# Designing a minibinder against a DUF971 domain

The target is a DUF971 domain-containing protein from a Planctomycetota bacterium.

Target sequence: MSEERTRPTGLEKVDDATIAITWADGKRLLYPVDRLRAKCPCATCVDEMTGAVLVNYDDVRGTGFKKITPVGNYAFQILFSDGHDTGFFTYRRLRGLGEAWAENAEILKEPDSPPQT

Starting binder: SEIEITVKELEEFQKKHPEIYEEIKDKLEEAAEKIKAGKVTMIIFLIEFEGQPITIYLDPDDNQ

All structures and outcomes here are computed predictions of the binding interface, not measurements.

## The binder's second and third strands

Round 1 tries Y57F in the binder's third strand, where the tyrosine only grazes target I68, T69 and P70. Would dropping it from the panel mean missing a better binder?

Result: No, it is predicted to bind about the same. F57 just brushes target I68, so the hydroxyl probably contributes little. The starting design remains the running best.

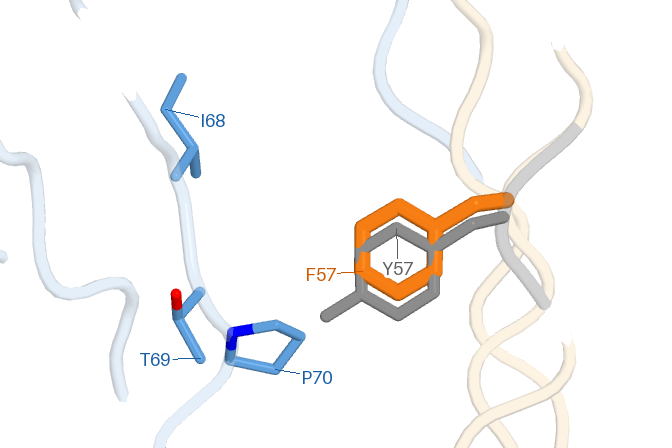
Y57F beside target I68, T69 and P70, with the old side chain in gray, the new one in orange and target residues in blue. The close-ups each come from a single predicted structure, whose polar contacts are dashed; the text counts only contacts that most of the models share.

Round 2 moves to the second strand, where binder T41 hardly reaches target K13. If you tried T41K, what would you anticipate?

Result: A predicted improvement, and a new running best. K41 makes a backbone hydrogen bond with target K13 and lies against K13 and D15. A long, positive side chain plausibly suits the acidic target pair D15 and D16.

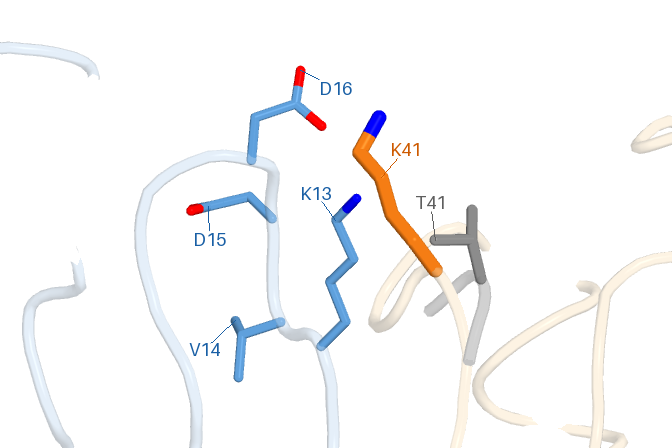
T41K with target K13, V14, D15 and D16.

Round 3 concerns binder I43, which rests against target E12. Is I43V better, worse or equivalent?

Result: A better binder, by prediction, so V43 joins K41 in the running best. Valine still meets target E12, and the contacts show no obvious gain. Perhaps the smaller side chain fits more easily while keeping the beta branching that favors a strand.

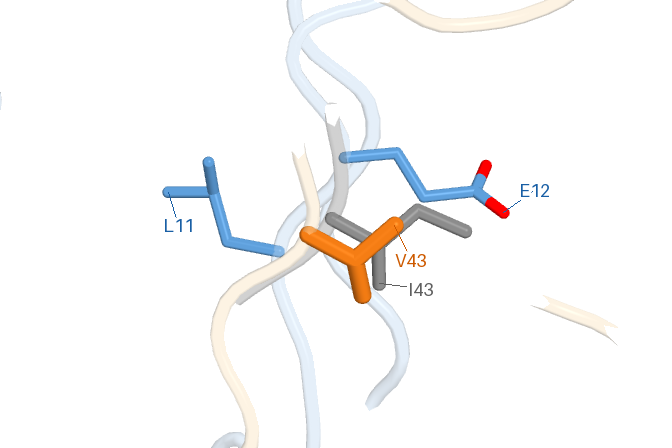
I43V next to target L11 and E12.

## The stretch facing target K13 and V14

Round 4 reverses a charge with K39D, at a binder loop lysine that skims target V14. Would skipping it cost us a better binder?

Result: No, modelled binding is about the same, and the swap is set aside. D39 is just as peripheral, which may be why its charge matters so little.

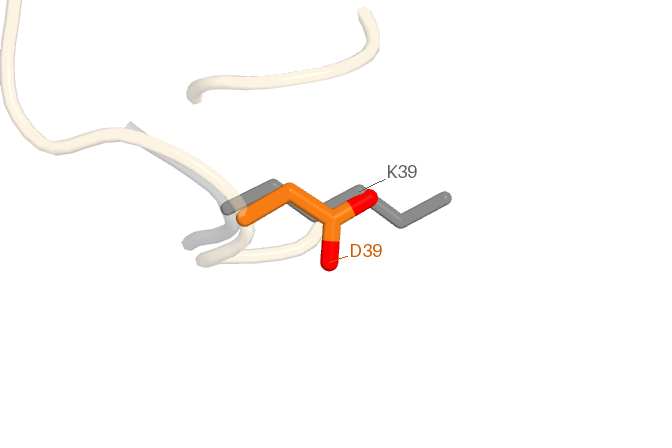
K39D, with no target residue close enough to draw.

Round 5 returns to binder K41. In the running best it bonds to the backbone of target K13, touches K13 and D15, and forms a salt bridge with D16. What would you expect from K41H?

Result: A decline in predicted binding, so lysine stays. Histidine keeps the other contacts but loses the salt bridge. Like the original threonine, it is shorter than lysine and largely uncharged, which suggests that reach and positive charge count here.

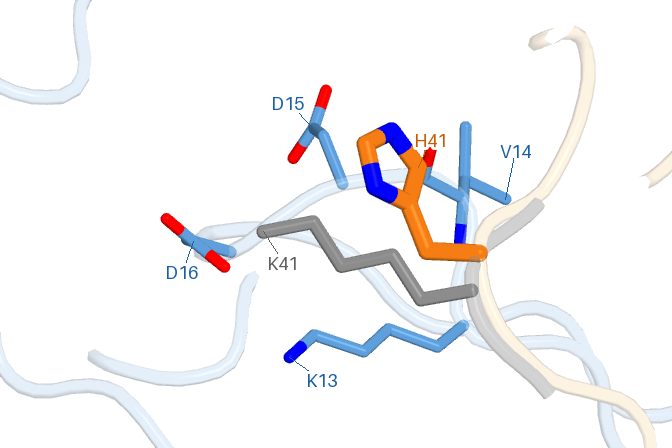
K41H alongside target K13, V14, D15 and D16.

Round 6 combines K39Q+V40I+M42L. Binder K39 skims target V14, V40 sits against target E12 and V14, and M42 touches target K13 and bonds to its backbone. Better, worse or equivalent?

Result: A much worse binder in the prediction, and none of the swaps is kept. The new residues all hold the same partners, so the contacts don't explain the drop, and no single swap can be blamed.

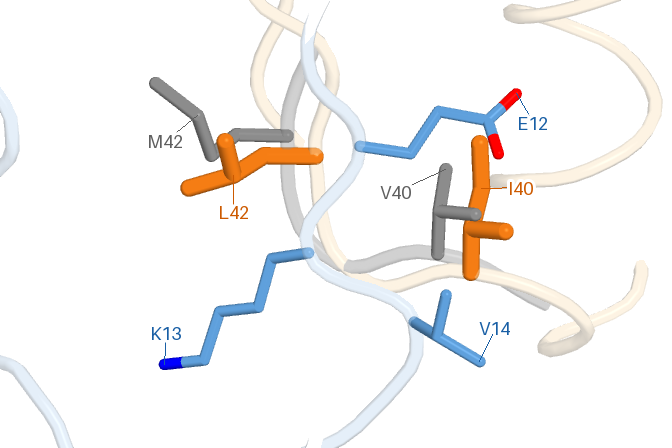
V40I and M42L with target E12, K13 and V14.

Round 7 tries M42W alone, replacing the binder methionine that lies along target K13 and pairs with its backbone. Would leaving it out mean missing a better binder?

Result: No, computed binding is about level, and M42 stays. Tryptophan preserves the K13 contacts and also reaches target L11 and F65, while binder T55 loses touch with target P70. There seems to be room for a large ring, but no net reward.

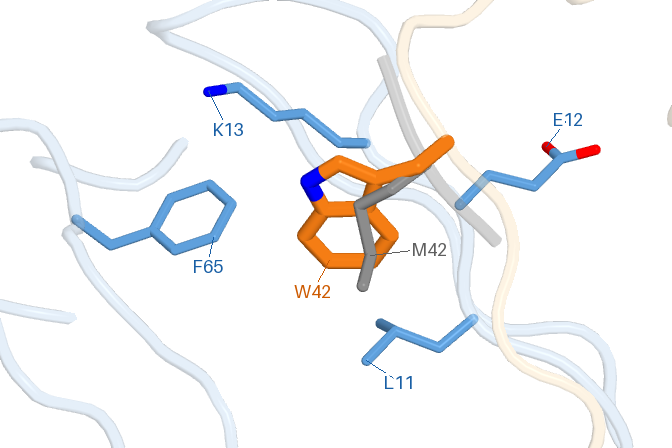
M42W among target L11, E12, K13 and F65.

## The strand beside target T9

Round 8 looks at binder F45, which has only a glancing contact with target T9. What outcome would you anticipate for F45E?

Result: Essentially no predicted change, so the running best stands. E45 is equally marginal to target T9, while neighboring binder L46 trades target P70 for P8. The interface apparently asks little of side chain 45.

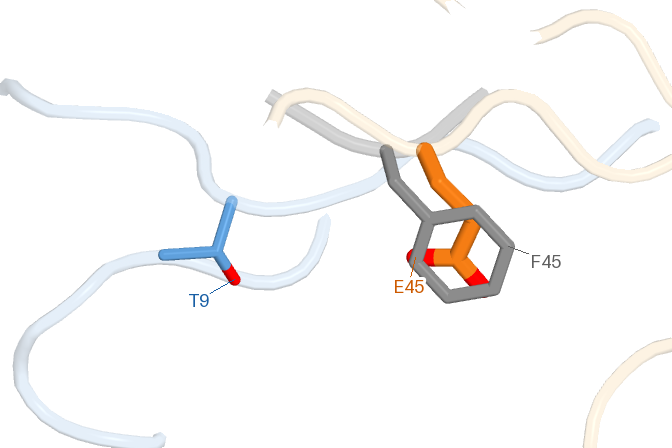
F45E near target T9.

Round 9 removes a side chain with L46G. Binder L46 makes a backbone hydrogen bond with target T9 and nestles against T9, P70 and F76. How does it rate: better, worse or equivalent?

Result: Far worse predicted binding, and leucine is retained. G46 has no lasting target contact, and a new salt bridge from binder E2 to target K67 does not compensate. Glycine likely leaves the hydrophobic patch uncovered and loosens the strand too.

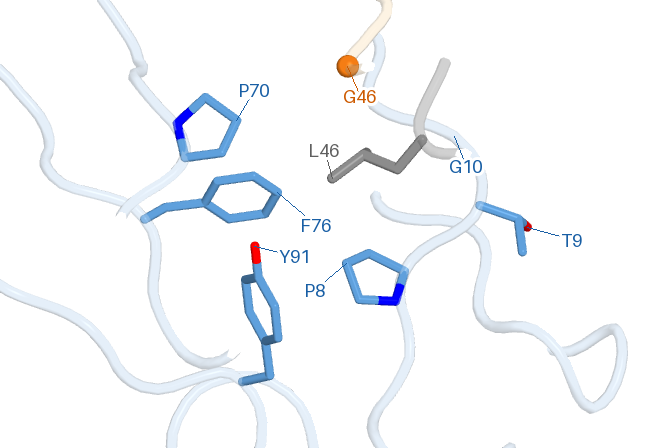
L46G amid target P8, T9, G10, P70, F76 and Y91.

## The second helix and the sheet

Round 10 tests K34L in the binder's second helix, where the lysine forms a salt bridge with target E12. Would dropping this swap lose us a better binder?

Result: No, drop it; predicted binding falls sharply. L34 makes no steady contact with the target. Leucine cannot pair with a carboxylate, so the lost salt bridge is the likely cause.

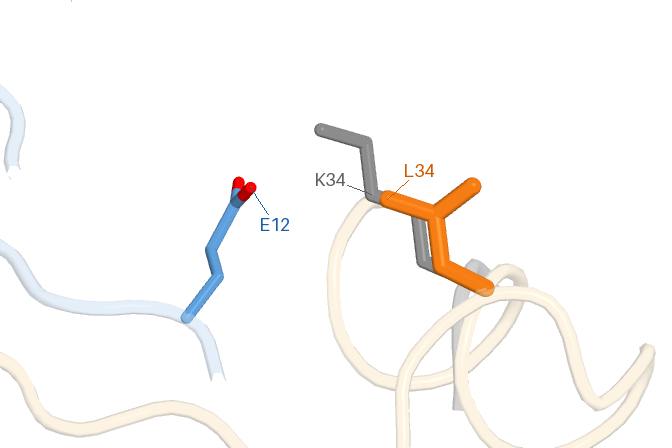
K34L opposite target E12.

Round 11 brings E2Q+I44L+L46F. Binder E2 grazes target T69, I44 lies against target L11 and bonds to its backbone, and L46 meets target T9, P70 and F76. What would you expect?

Result: A large predicted decline, so the set is discarded. Q2 grazes target K67, L44 keeps the L11 contacts, and F46 extends its reach to target P8, G10 and L11. Binder T55 loses target P70. Broader contact is no guarantee of a better fit, though this round cannot identify the culprit.

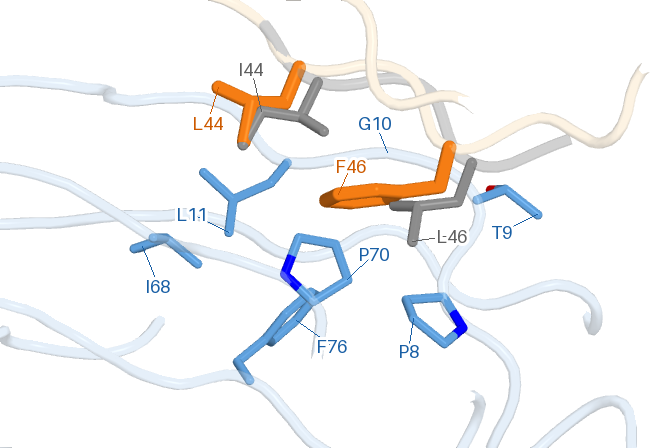
L46F and I44L with target P8, T9, G10, L11, I68, P70 and F76.

Round 12 is K39Y+L46I+P53Y. Binder K39 and P53 lightly touch target V14 and N73 respectively, while L46 bonds to target T9 and covers P70 and F76. Better binder, worse binder or equivalent?

Result: Much worse, as modelled, and nothing carries forward. Y39 stays peripheral and Y53 settles against target N73. I46 keeps target P70 and F76 but loses T9, hydrogen bond included. Weaker strand pairing may contribute, although the swaps are not separated.

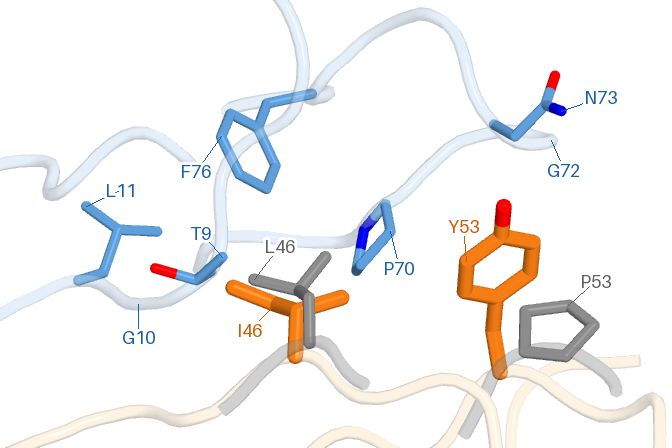
L46I and P53Y near target T9, G10, L11, P70, G72, N73 and F76.

Round 13 enlarges binder V43, the neighbor of target E12. Would omitting V43F mean missing a better binder?

Result: No, binding is predicted to be far poorer, and valine stays. F43 still touches target E12, but the salt bridge between E12 and binder K34 disappears. The ring probably crowds that pair, consistent with valine also outperforming the larger isoleucine.

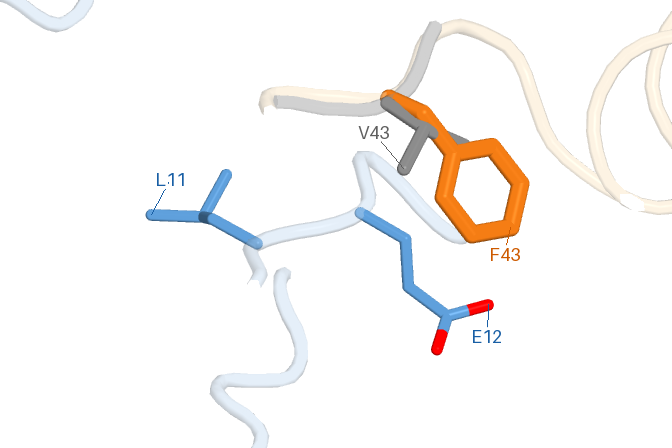
V43F beside target L11 and E12.

Round 14 tries V43Q+P53D+Y57R. Binder V43 rests on target E12, P53 brushes target N73, and Y57 grazes target I68, T69 and P70. What do you anticipate?

Result: A decline in computed binding, leaving the running best unchanged. Q43 hydrogen bonds to the backbone of target L11, and D53 to target N73. However, R57 has no steady contact, and binder V40 slips off target V14. The new bonds may not repay the lost packing.

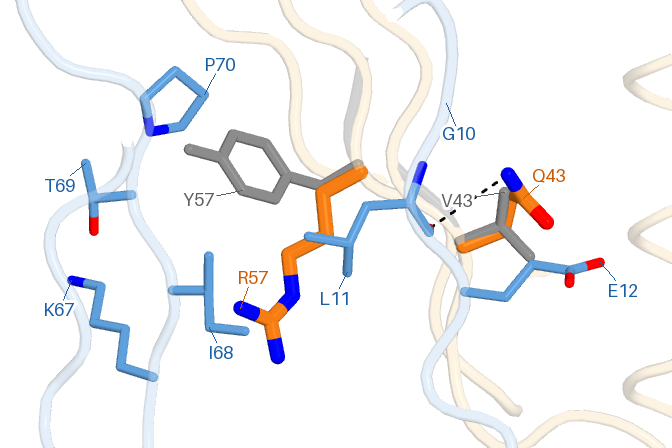
V43Q and Y57R with target G10, L11, E12, K67, I68, T69 and P70.

Round 15 combines A32L+K41T+L46I. Binder A32 has no regular target contact, K41 engages target K13, D15 and D16, and L46 engages target T9, P70 and F76. Is the combination better, worse or equivalent?

Result: Far worse by prediction, so it is not adopted. L32 remains off the interface, and T41 keeps only the backbone bond to target K13. I46 holds target T9 and F76 and exchanges P70 for P8. Undoing round 2 probably hurts, but the other swaps may share the blame.

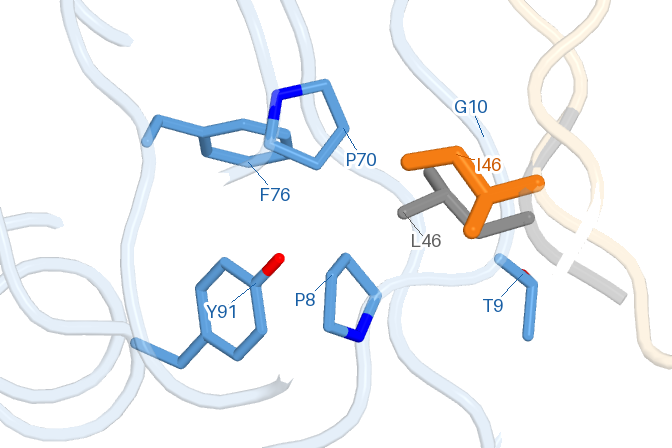
L46I surrounded by target P8, T9, G10, P70, F76 and Y91.

Round 16 proposes K41L+V43I+T55I. Binder K41 reaches target K13, D15 and D16, V43 touches target E12, and T55 touches target P70. Would cutting this set from the panel cost us a better binder?

Result: No, predicted binding is much worse, and the set is dropped. The binder cannot be placed on the target with confidence, so its new contacts are unknown. Giving up both K41 and V43, each helpful earlier, is a plausible explanation.

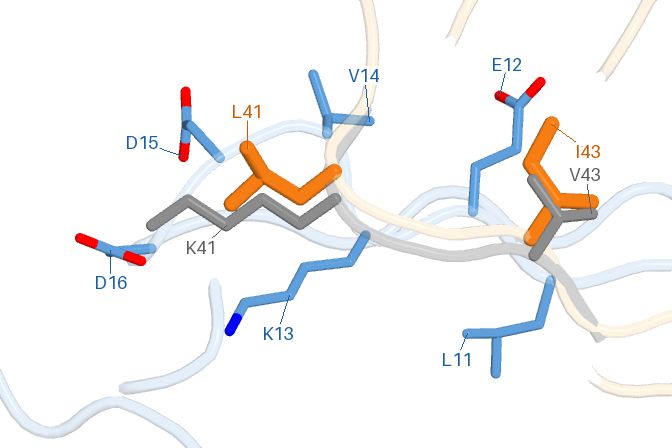
K41L and V43I with target L11, E12, K13, V14, D15 and D16.

## The helices and the second strand

Round 17 makes E12A+E23Q+K27R in the binder's helices. This E12 is the binder's own, and none of these residues has a steady target contact. What would you expect for binding?

Result: A predicted improvement, and all three swaps enter the running best. Binder A12 and Q23 stay clear of the target, while R27 lies against target T9 and hydrogen bonds to its backbone. Arginine's reach is an appealing explanation, but it is not tested alone, and removing the two negative charges could also matter.

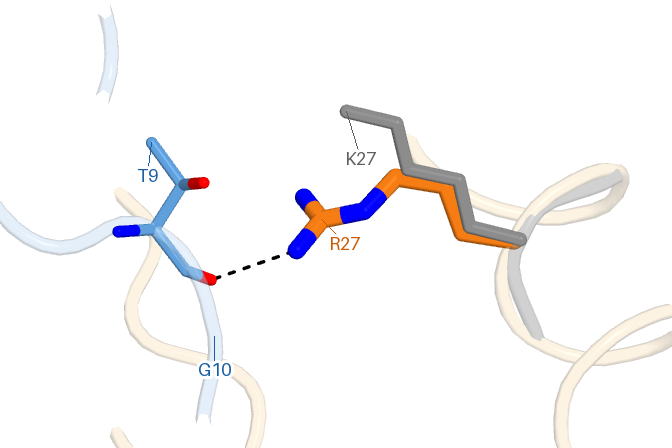
K27R beside target T9 and G10.

Round 18 tries L46F by itself. Binder L46 now touches target P8, T9, G10, P70 and F76, and bonds to the T9 backbone. Better, worse or equivalent?

Result: Equivalent in the prediction, so leucine stays. F46 keeps those contacts and adds target L11. Binder Y57 gains a hydrogen bond to the backbone of target I68, while binder T55 loses target P70. This shifts suspicion for round 11 toward E2Q or I44L, although the surrounding design has since changed.

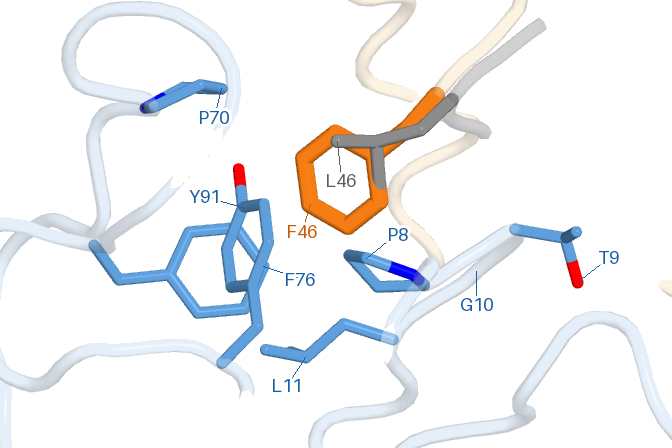
L46F among target P8, T9, G10, L11, P70, F76 and Y91.

Round 19 tests F49H, at a second-strand binder position with no consistent target contact. Would passing over it mean missing a better binder?

Result: No, it is expected to bind about the same, and F49 is kept. H49 also stays away from the target, which probably explains the indifference.

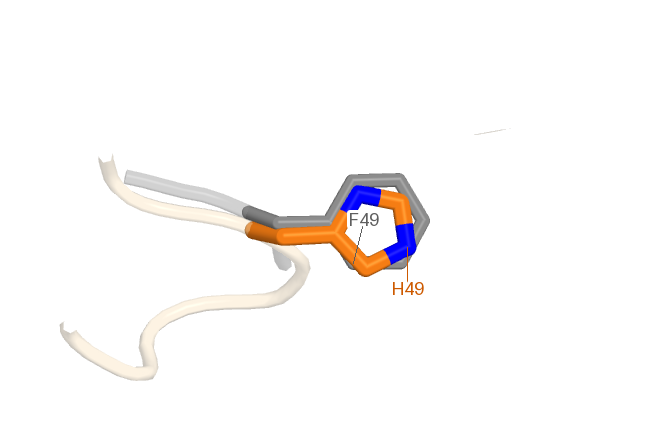
F49H, with no target residue near enough to show.

## What this target wants

The best design overall comes from round 17 and carries E12A+E23Q+K27R+T41K+I43V. It is predicted to bind far better than the start, with a confidently modelled interface.

Final binder: SEIEITVKELEAFQKKHPEIYEQIKDRLEEAAEKIKAGKVKMVIFLIEFEGQPITIYLDPDDNQ

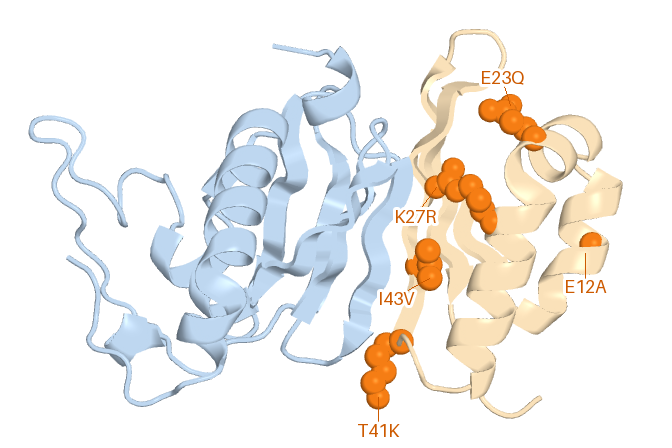
The whole final complex, with the target in pale blue, the binder in pale orange and side chains that differ from the start as orange spheres.

The predictions favor a binder strand that pairs with the target's backbone, running from binder 41 and 42 at target K13, through binder I44 at target L11, to binder 46 at target T9. Position 46 needs a substantial hydrophobic side chain against target P70 and F76. Leucine and phenylalanine both serve, while isoleucine appears only in combinations that fare poorly.

They also favor lysine at binder 34 to pair with target E12, and a compact valine beside it at binder 43. Binder 41 does best with lysine near target D15 and D16, although its salt bridge is not present in every model. Arginine at binder 27 adds a hold on target T9, with credit shared among the swaps that accompany it.

Binder positions 39, 42, 45, 49 and 57 each tolerate the swap tried there alone, without a predicted gain. The predictions argue against glycine at 46, a bulky ring at 43, and giving up the lysine at 34 or 41.